# Substitutions in a nanobody against a PqqD family protein

The starting design is a 124-residue nanobody that lays its CDR3 loop along a strand of its target, an HPr-rel-A system PqqD family protein from Bacteroidota. All structures and outcomes here come from prediction, and none has been measured.

Target: MRIKPTIAINDNGFLFDPNTGESYTTNPVGREIVFHLKNGMQENEIKEEIRARYDVEEITLEKNMIDFFAMLKHYNLSEEKDK

Starting nanobody: QVQLVESGGGLVQAGGSLRLSCAASGFTSPPDFMAWFRRAPGKEREFVAAIEDAYGDTFYTDSVKGRFTISRDHAKNTVSLQMNSLRPEDTAVYYCAAQLFDGYGLLRRVDYYWGQGTRVTVSA

Predicted starting complex, target first:
């Protein structure tokens, strides 16, 4: 899974879809997930990077990542990688 | 109470220029994101241009890139859209829109506050 290339993303974790005109914000954890997805990082790598920088329980982060990916699909902000 | 008031619309010949302005009032803090949308006759409202406050990043729909410039004046709490090289297909009601970010939730869609619109007509 990756964020669609047409979605504009800034360093504050703001996402904008110019095709729909809809905007989305993230909290600090969501911002980190977006940043690493944008850079092509895989899910396990993202979890390790976030846990290295934030004092967060692994189970809580795993749940947050599942929820985040579900939200991306729900808002039609994501697409499947070609490999 | 929140208000967005557009001005600067009118009739102009193709190739001409107009400058739209939007005054924002009643917000508890300066808007984090301000945008222009337009609705052409018989069409749905579409995104035109936006400016994000924190970094000053600007966004444009493809059909207006290089012709339109969005800018913001924080002292007057206004956003402007300079429209150059206007074409008949730019004819629409132009709406100012604004958003406040709260930073809650992992990923959350942000609602717009909307102005009433200003009409732009570009004659051939």
């Amino acid at each position: 899974m990756r964020i669609k290339p047409t979605i504009a993303i800034n360093d504050n974790g703001f996402l904008f879809d110019p095709n729909t005109g809809e905007s989305y914000t993230t909290n600090p954890v969501g911002r980190e997930i977006v940043f690493h997805l944008k850079n092509g990082m895989q899910e396990n790598e993202i979890k390790e990077e976030i846990r290295a920088r934030y004092d967060v329980e692994e189970i809580t982060l795993e749940k947050n990542m599942i929820d985040f990916f579900a939200m991306l699909k729900h808002y039609n902000l994501s697409e499947e990688k070609d490999k | 109470q929140v208000q967005l008031v557009e001005s600067g619309g009118g009739l102009v010949q193709a190739g001409g220029s107009l400058r739209l302005s939007c005054a924002a009032s009643g917000f508890t803090s300066p808007p984090d994101f301000m945008a222009w949308f337009r609705r052409a006759p018989g069409k749905e409202r579409e995104f035109v241009a936006a400016i994000e406050d924190a970094y000053g990043d600007t966004f444009y729909t493809d059909s207006v890139k290089g012709r339109f410039t969005i800018s913001r004046d924080h002292a007057k709490n206004t956003v402007s859209l300079q429209m150059n090289s206007l074409r008949p297909e730019d004819t629409a009601v132009y709406y100012c829109a604004a958003q406040l970010f709260d930073g809650y939730g992992l990923l959350r869609r942000v609602d717009y506050y909307w102005g009433q619109g200003t009409r732009v007509t570009v004659s051939a």

Numbering is sequential along each chain. CDR3 makes backbone hydrogen bonds with target Ser23, Thr25 and Asn27, while its Leu106 and Leu107 rest against the target's helices. Several binder phenylalanines gather around target Phe14 and Phe16. Each variant is compared with the parent, the best design so far.

## p.Phe33Tyr

Q: CDR1's Phe33 rests against target Phe14 and Phe16. What does adding a hydroxyl do?

A: It is predicted to impair binding severely. No reliable pose emerges, perhaps because a polar group is costly to bury among these rings.

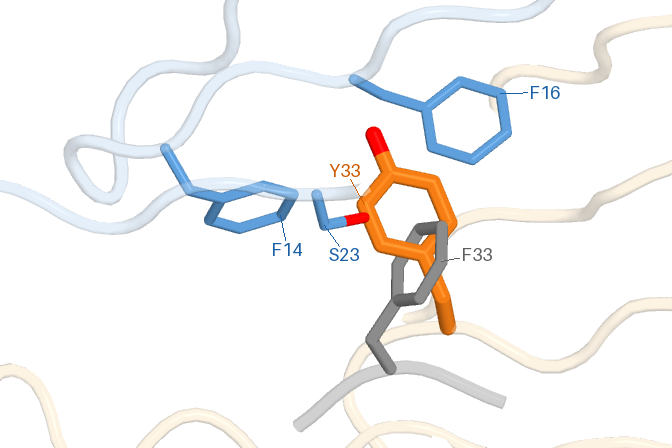
p.Phe33Tyr near target Phe14, Phe16 and Ser23, with the old side chain gray, the new orange and target residues blue. Throughout, dashed lines are the polar contacts of just the one model drawn; the discussion ignores those that don't recur across predictions.

## p.Phe101Leu

Q: CDR3's Phe101 touches target Phe14 and Thr25. How does leucine compare?

A: It is far inferior by the score. Leucine keeps Phe14 but loses Thr25, and binder Leu106 loses target Val29 and Asn64, suggesting that the ring helps position the loop.

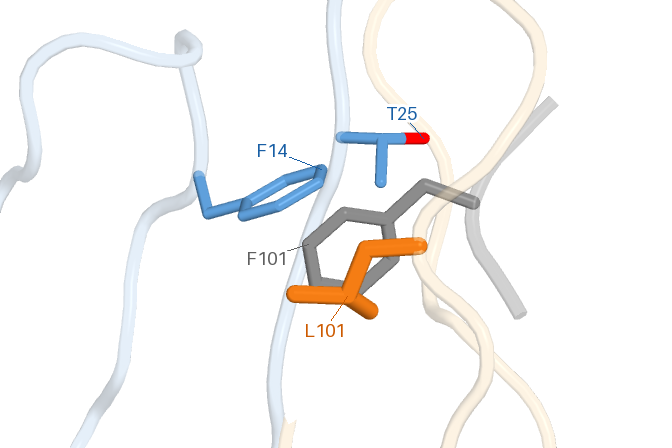
p.Phe101Leu beside target Phe14 and Thr25.

## p.Ala54Pro

Q: CDR2's Ala54 only grazes target Asn12. What happens with proline?

A: Proline is expected to hurt badly. The complex becomes uncertain, possibly because proline's constrained backbone distorts CDR2.

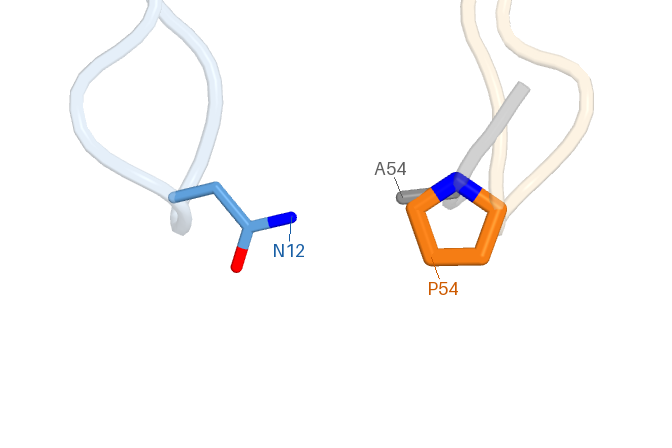
p.Ala54Pro laid onto the parent's pose, near target Asn12.

## p.Tyr112Thr

Q: CDR3's Tyr112 hydrogen-bonds to the backbone of target Gly21. How does threonine, another hydroxyl carrier, fare?

A: It is predicted to be very harmful. There is no convincing pose, and threonine is probably too short to make that bond.

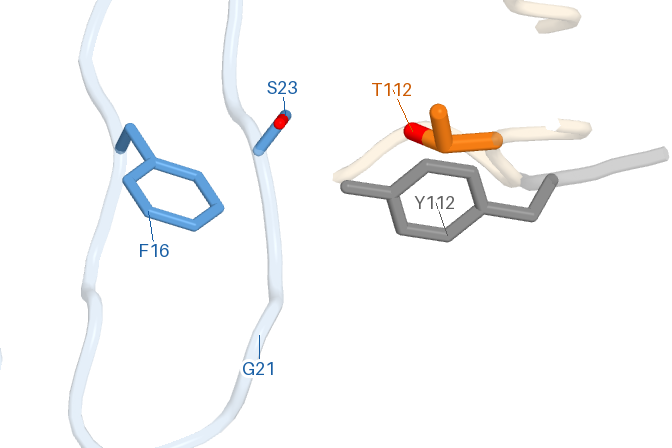
p.Tyr112Thr with target Phe16, Gly21 and Ser23.

## p.Leu106Thr

Q: CDR3's Leu106 nestles against target Val29, Asn64 and Phe68. What does threonine do here?

A: Predicted binding is greatly impaired. The nanobody cannot be placed reliably; a shorter, more polar residue likely covers this mostly greasy patch poorly.

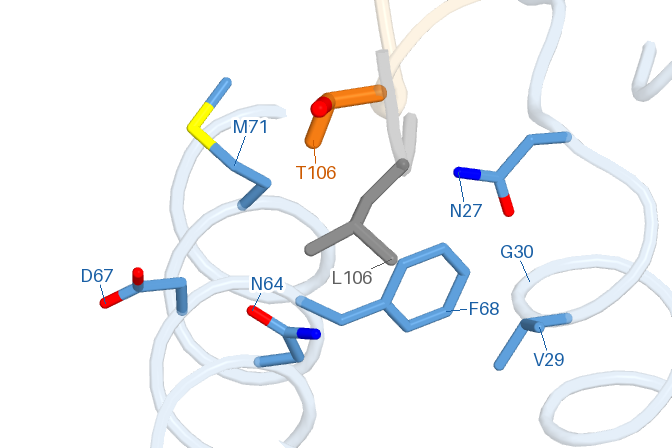
p.Leu106Thr among target residues including Val29, Asn64 and Phe68.

## p.Arg108Tyr

Q: CDR3's Arg108 pairs backbone to backbone with target Thr25. What if it becomes tyrosine?

A: The substitution is expected to hurt. The bond persists and tyrosine adds packing against Thr25, so the contacts do not explain the result.

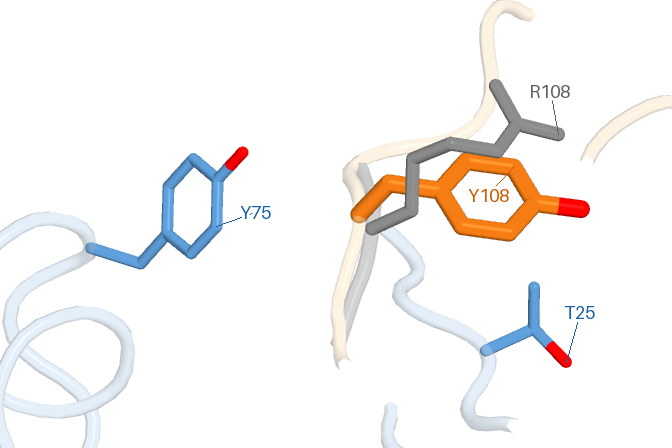
p.Arg108Tyr near target Thr25 and Tyr75.

## p.Leu106Met

Q: How does methionine fare in place of binder Leu106, against target Val29, Asn64 and Phe68?

A: By the score, it is inferior. It keeps those partners and adds target Asn27, so leucine's branched shape may matter alongside its hydrophobicity.

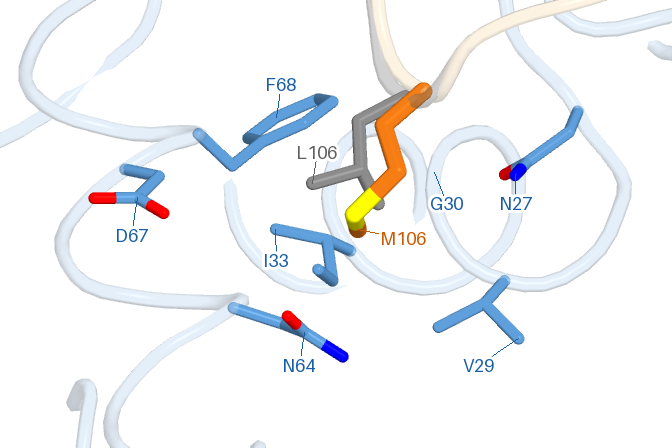
p.Leu106Met among target residues including Asn27, Val29, Asn64 and Phe68.

## p.Gly105Asn

Q: CDR3's Gly105 shares a backbone hydrogen bond with target Asn27. What does asparagine change?

A: It is predicted to improve binding, and this variant becomes the parent. The bond stays, binder Glu52 now meets target Phe14, and binder Asp102 gains a backbone hydrogen bond to target Thr25. Replacing flexible glycine may steady the loop.

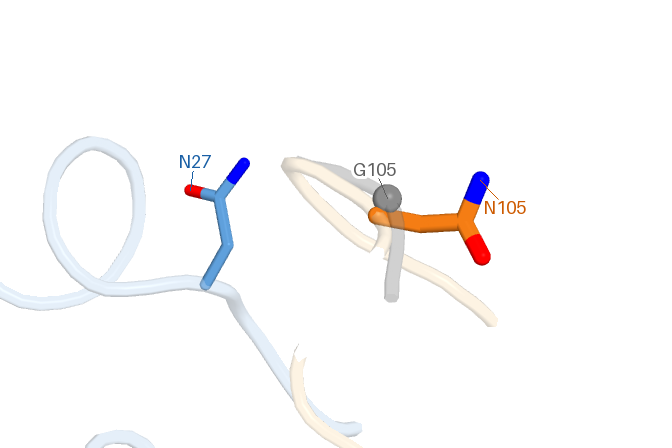
p.Gly105Asn beside target Asn27.

## p.Arg108Gln

Q: Binder Arg108 bonds to target Thr25 through its backbone. What about neutral glutamine?

A: Glutamine is predicted to be harmful. Its own bond holds, but the one from binder Asp102 to Thr25 disappears, hinting that arginine supports this parent's loop shape.

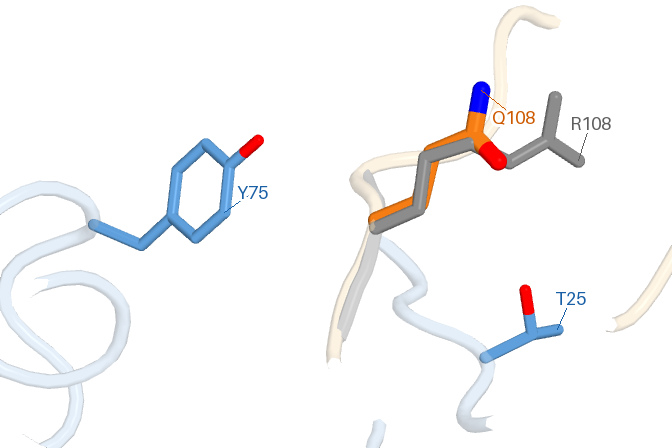
p.Arg108Gln near target Thr25 and Tyr75.

## p.Phe59Met

Q: CDR2's Phe59 lies against target Ala8 and Phe16. How does methionine compare?

A: It is expected to hurt greatly. Methionine keeps Phe16 but loses Ala8, although binder Leu107 gains target Thr26. A flat ring probably spans these strands better.

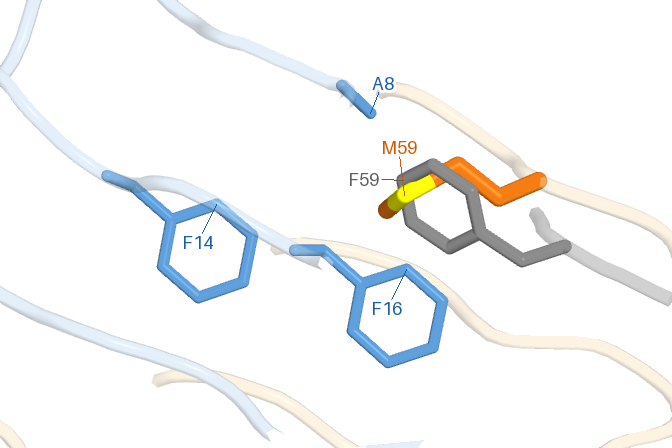
p.Phe59Met with target Ala8, Phe14 and Phe16.

## p.Glu52Tyr

Q: CDR2's Glu52, initially hydrogen-bonded to target Asn10, leans on target Phe14 in this parent. What does tyrosine do?

A: The variant is far inferior by the score. Its pose is unresolved, and the bulky ring may crowd the site.

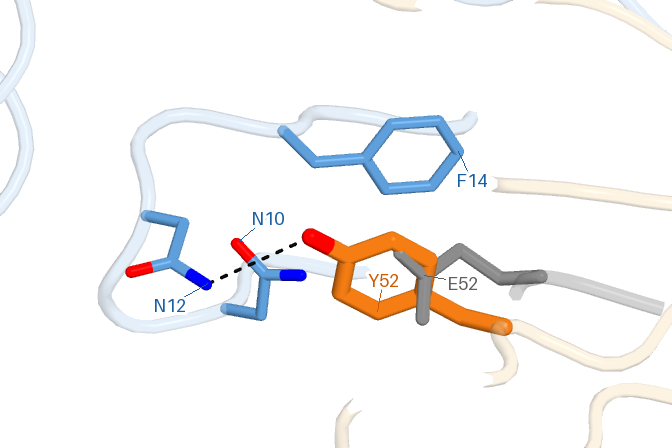
p.Glu52Tyr near target Asn10, Asn12 and Phe14.

## p.Leu107Ser

Q: CDR3's Leu107 sits among target Phe68, Met71, Leu72 and Tyr75. What happens with serine?

A: Serine is predicted to impair binding sharply. No dependable complex results, plausibly because a small polar residue leaves this hydrophobic pocket unfilled.

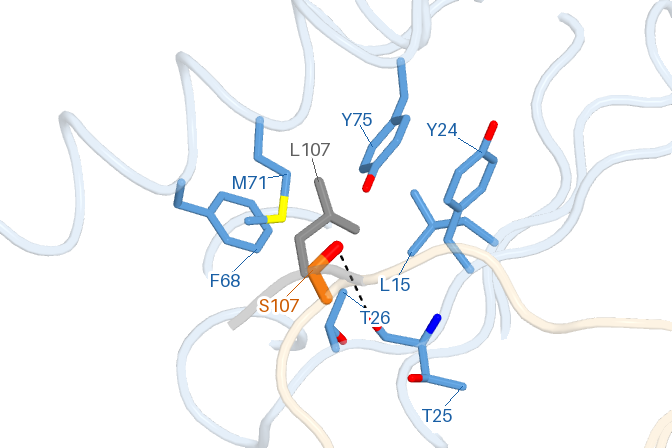
p.Leu107Ser among target residues including Phe68, Met71 and Tyr75.

## p.Tyr104Ser

Q: CDR3's Tyr104 just brushes target Asn27. How does serine fare here?

A: It is expected to help, and is carried forward. Serine also only brushes Asn27, while binder Leu106 gains target Asp67. Shedding a little-used ring may let the loop settle.

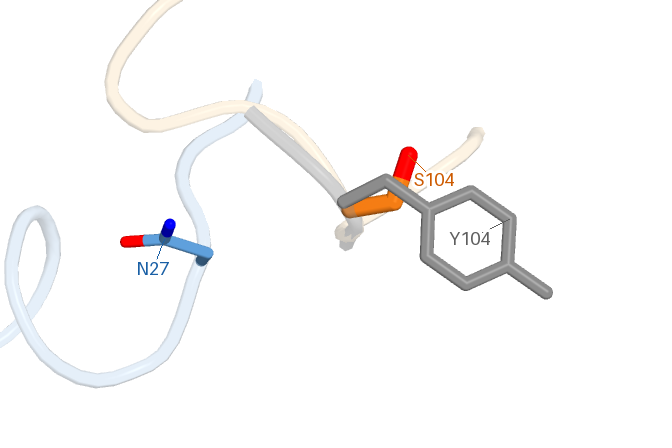
p.Tyr104Ser beside target Asn27.

## p.Arg108Gln with Ser104 present

Q: Binder Arg108 still pairs with the backbone of target Thr25. What does glutamine do in this parent?

A: This time it is predicted to be harmless, but brings no gain and is not kept. The bond remains, and binder Leu106 trades target Asp67 for Met71. Binder Asp102 retains its bond, which may explain the difference.

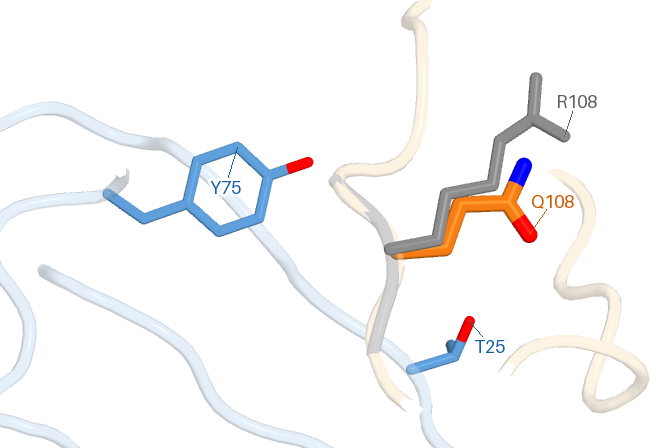
p.Arg108Gln with target Thr25 and Tyr75.

## p.Asp57Met

Q: CDR2's Asp57 hardly reaches target Asn10. What does methionine change?

A: Predicted binding is about the same, so the parent stays. Methionine is equally peripheral, which may explain the tolerance, though binder Arg109 loses a backbone hydrogen bond to target Tyr75.

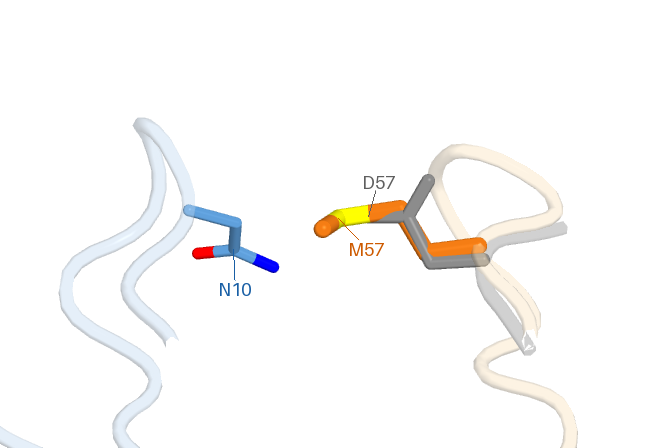
p.Asp57Met near target Asn10.

## p.Asp102Gln

Q: CDR3's Asp102 has a backbone hydrogen bond to target Thr25. How does glutamine compare?

A: It is predicted to be very harmful. That bond survives, but binder Tyr55 and Arg109 lose hydrogen bonds to target Asn12 and Tyr75, respectively, and binder Leu106 leaves target Asp67. The short, charged aspartate may organize the loop.

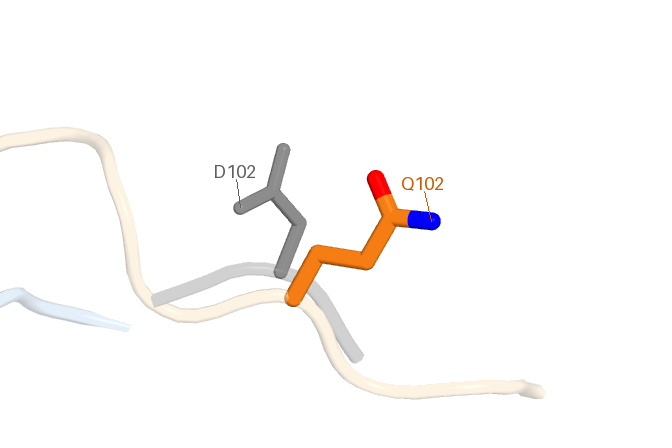
p.Asp102Gln, with no target residue close enough to draw.

## p.Gly103Tyr

Q: CDR3's Gly103 skims target Thr26, Asn27 and Pro28. What happens with tyrosine?

A: The variant is superior by the score and is kept. Tyrosine lies against target Asn12, Gly13 and Thr25, probably covering unused surface. Binder Phe59 gains target Phe14 and binder Leu107 gains target Thr26, although binder Arg109 loses its backbone bond to target Tyr75.

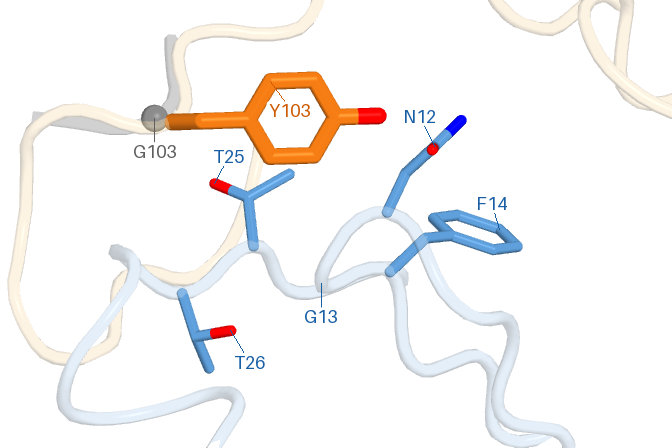
p.Gly103Tyr with target Asn12, Gly13, Phe14, Thr25 and Thr26.

## The design with p.Gly103Tyr, p.Tyr104Ser and p.Gly105Asn

The best design combines these three neighboring substitutions. It is far superior to the start by the score, and its interface is confidently modelled.

Final nanobody: QVQLVESGGGLVQAGGSLRLSCAASGFTSPPDFMAWFRRAPGKEREFVAAIEDAYGDTFYTDSVKGRFTISRDHAKNTVSLQMNSLRPEDTAVYYCAAQLFDYSNLLRRVDYYWGQGTRVTVSA

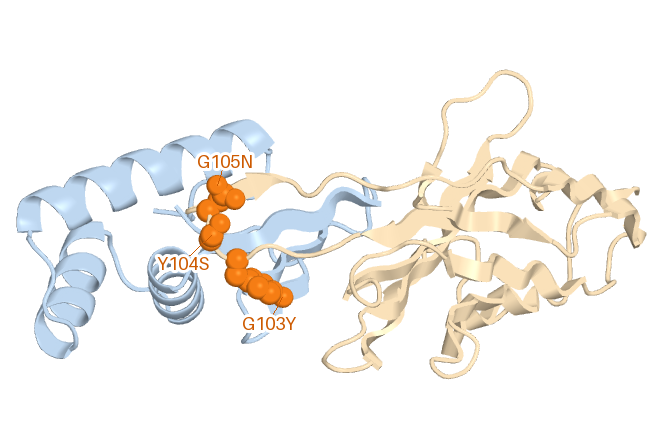
The final complex, with the target pale blue, the binder pale orange and the substituted side chains as orange spheres.

## What this target wants

The predictions favor a CDR3 whose backbone at positions 105, 108 and 110 pairs with target Asn27, Thr25 and Ser23, with leucines at 106 and 107 against the helices. They favor phenylalanines at binder positions 33, 59 and 101 around target Phe14 and Phe16, and a tyrosine at 112 that reaches target Gly21. Within CDR3, they prefer Asp102 followed by an aromatic Tyr103, a small Ser104 and Asn105, and neither replacement tried surpasses Arg108.

They argue against small polar residues at the leucine anchors, altering those phenylalanines, and putting a bulky ring at binder position 52 or proline at 54. Even residues that bond through the backbone can be sensitive to substitution. The predicted gains come where the original residue offers the target little side-chain contact, with the existing anchors left intact.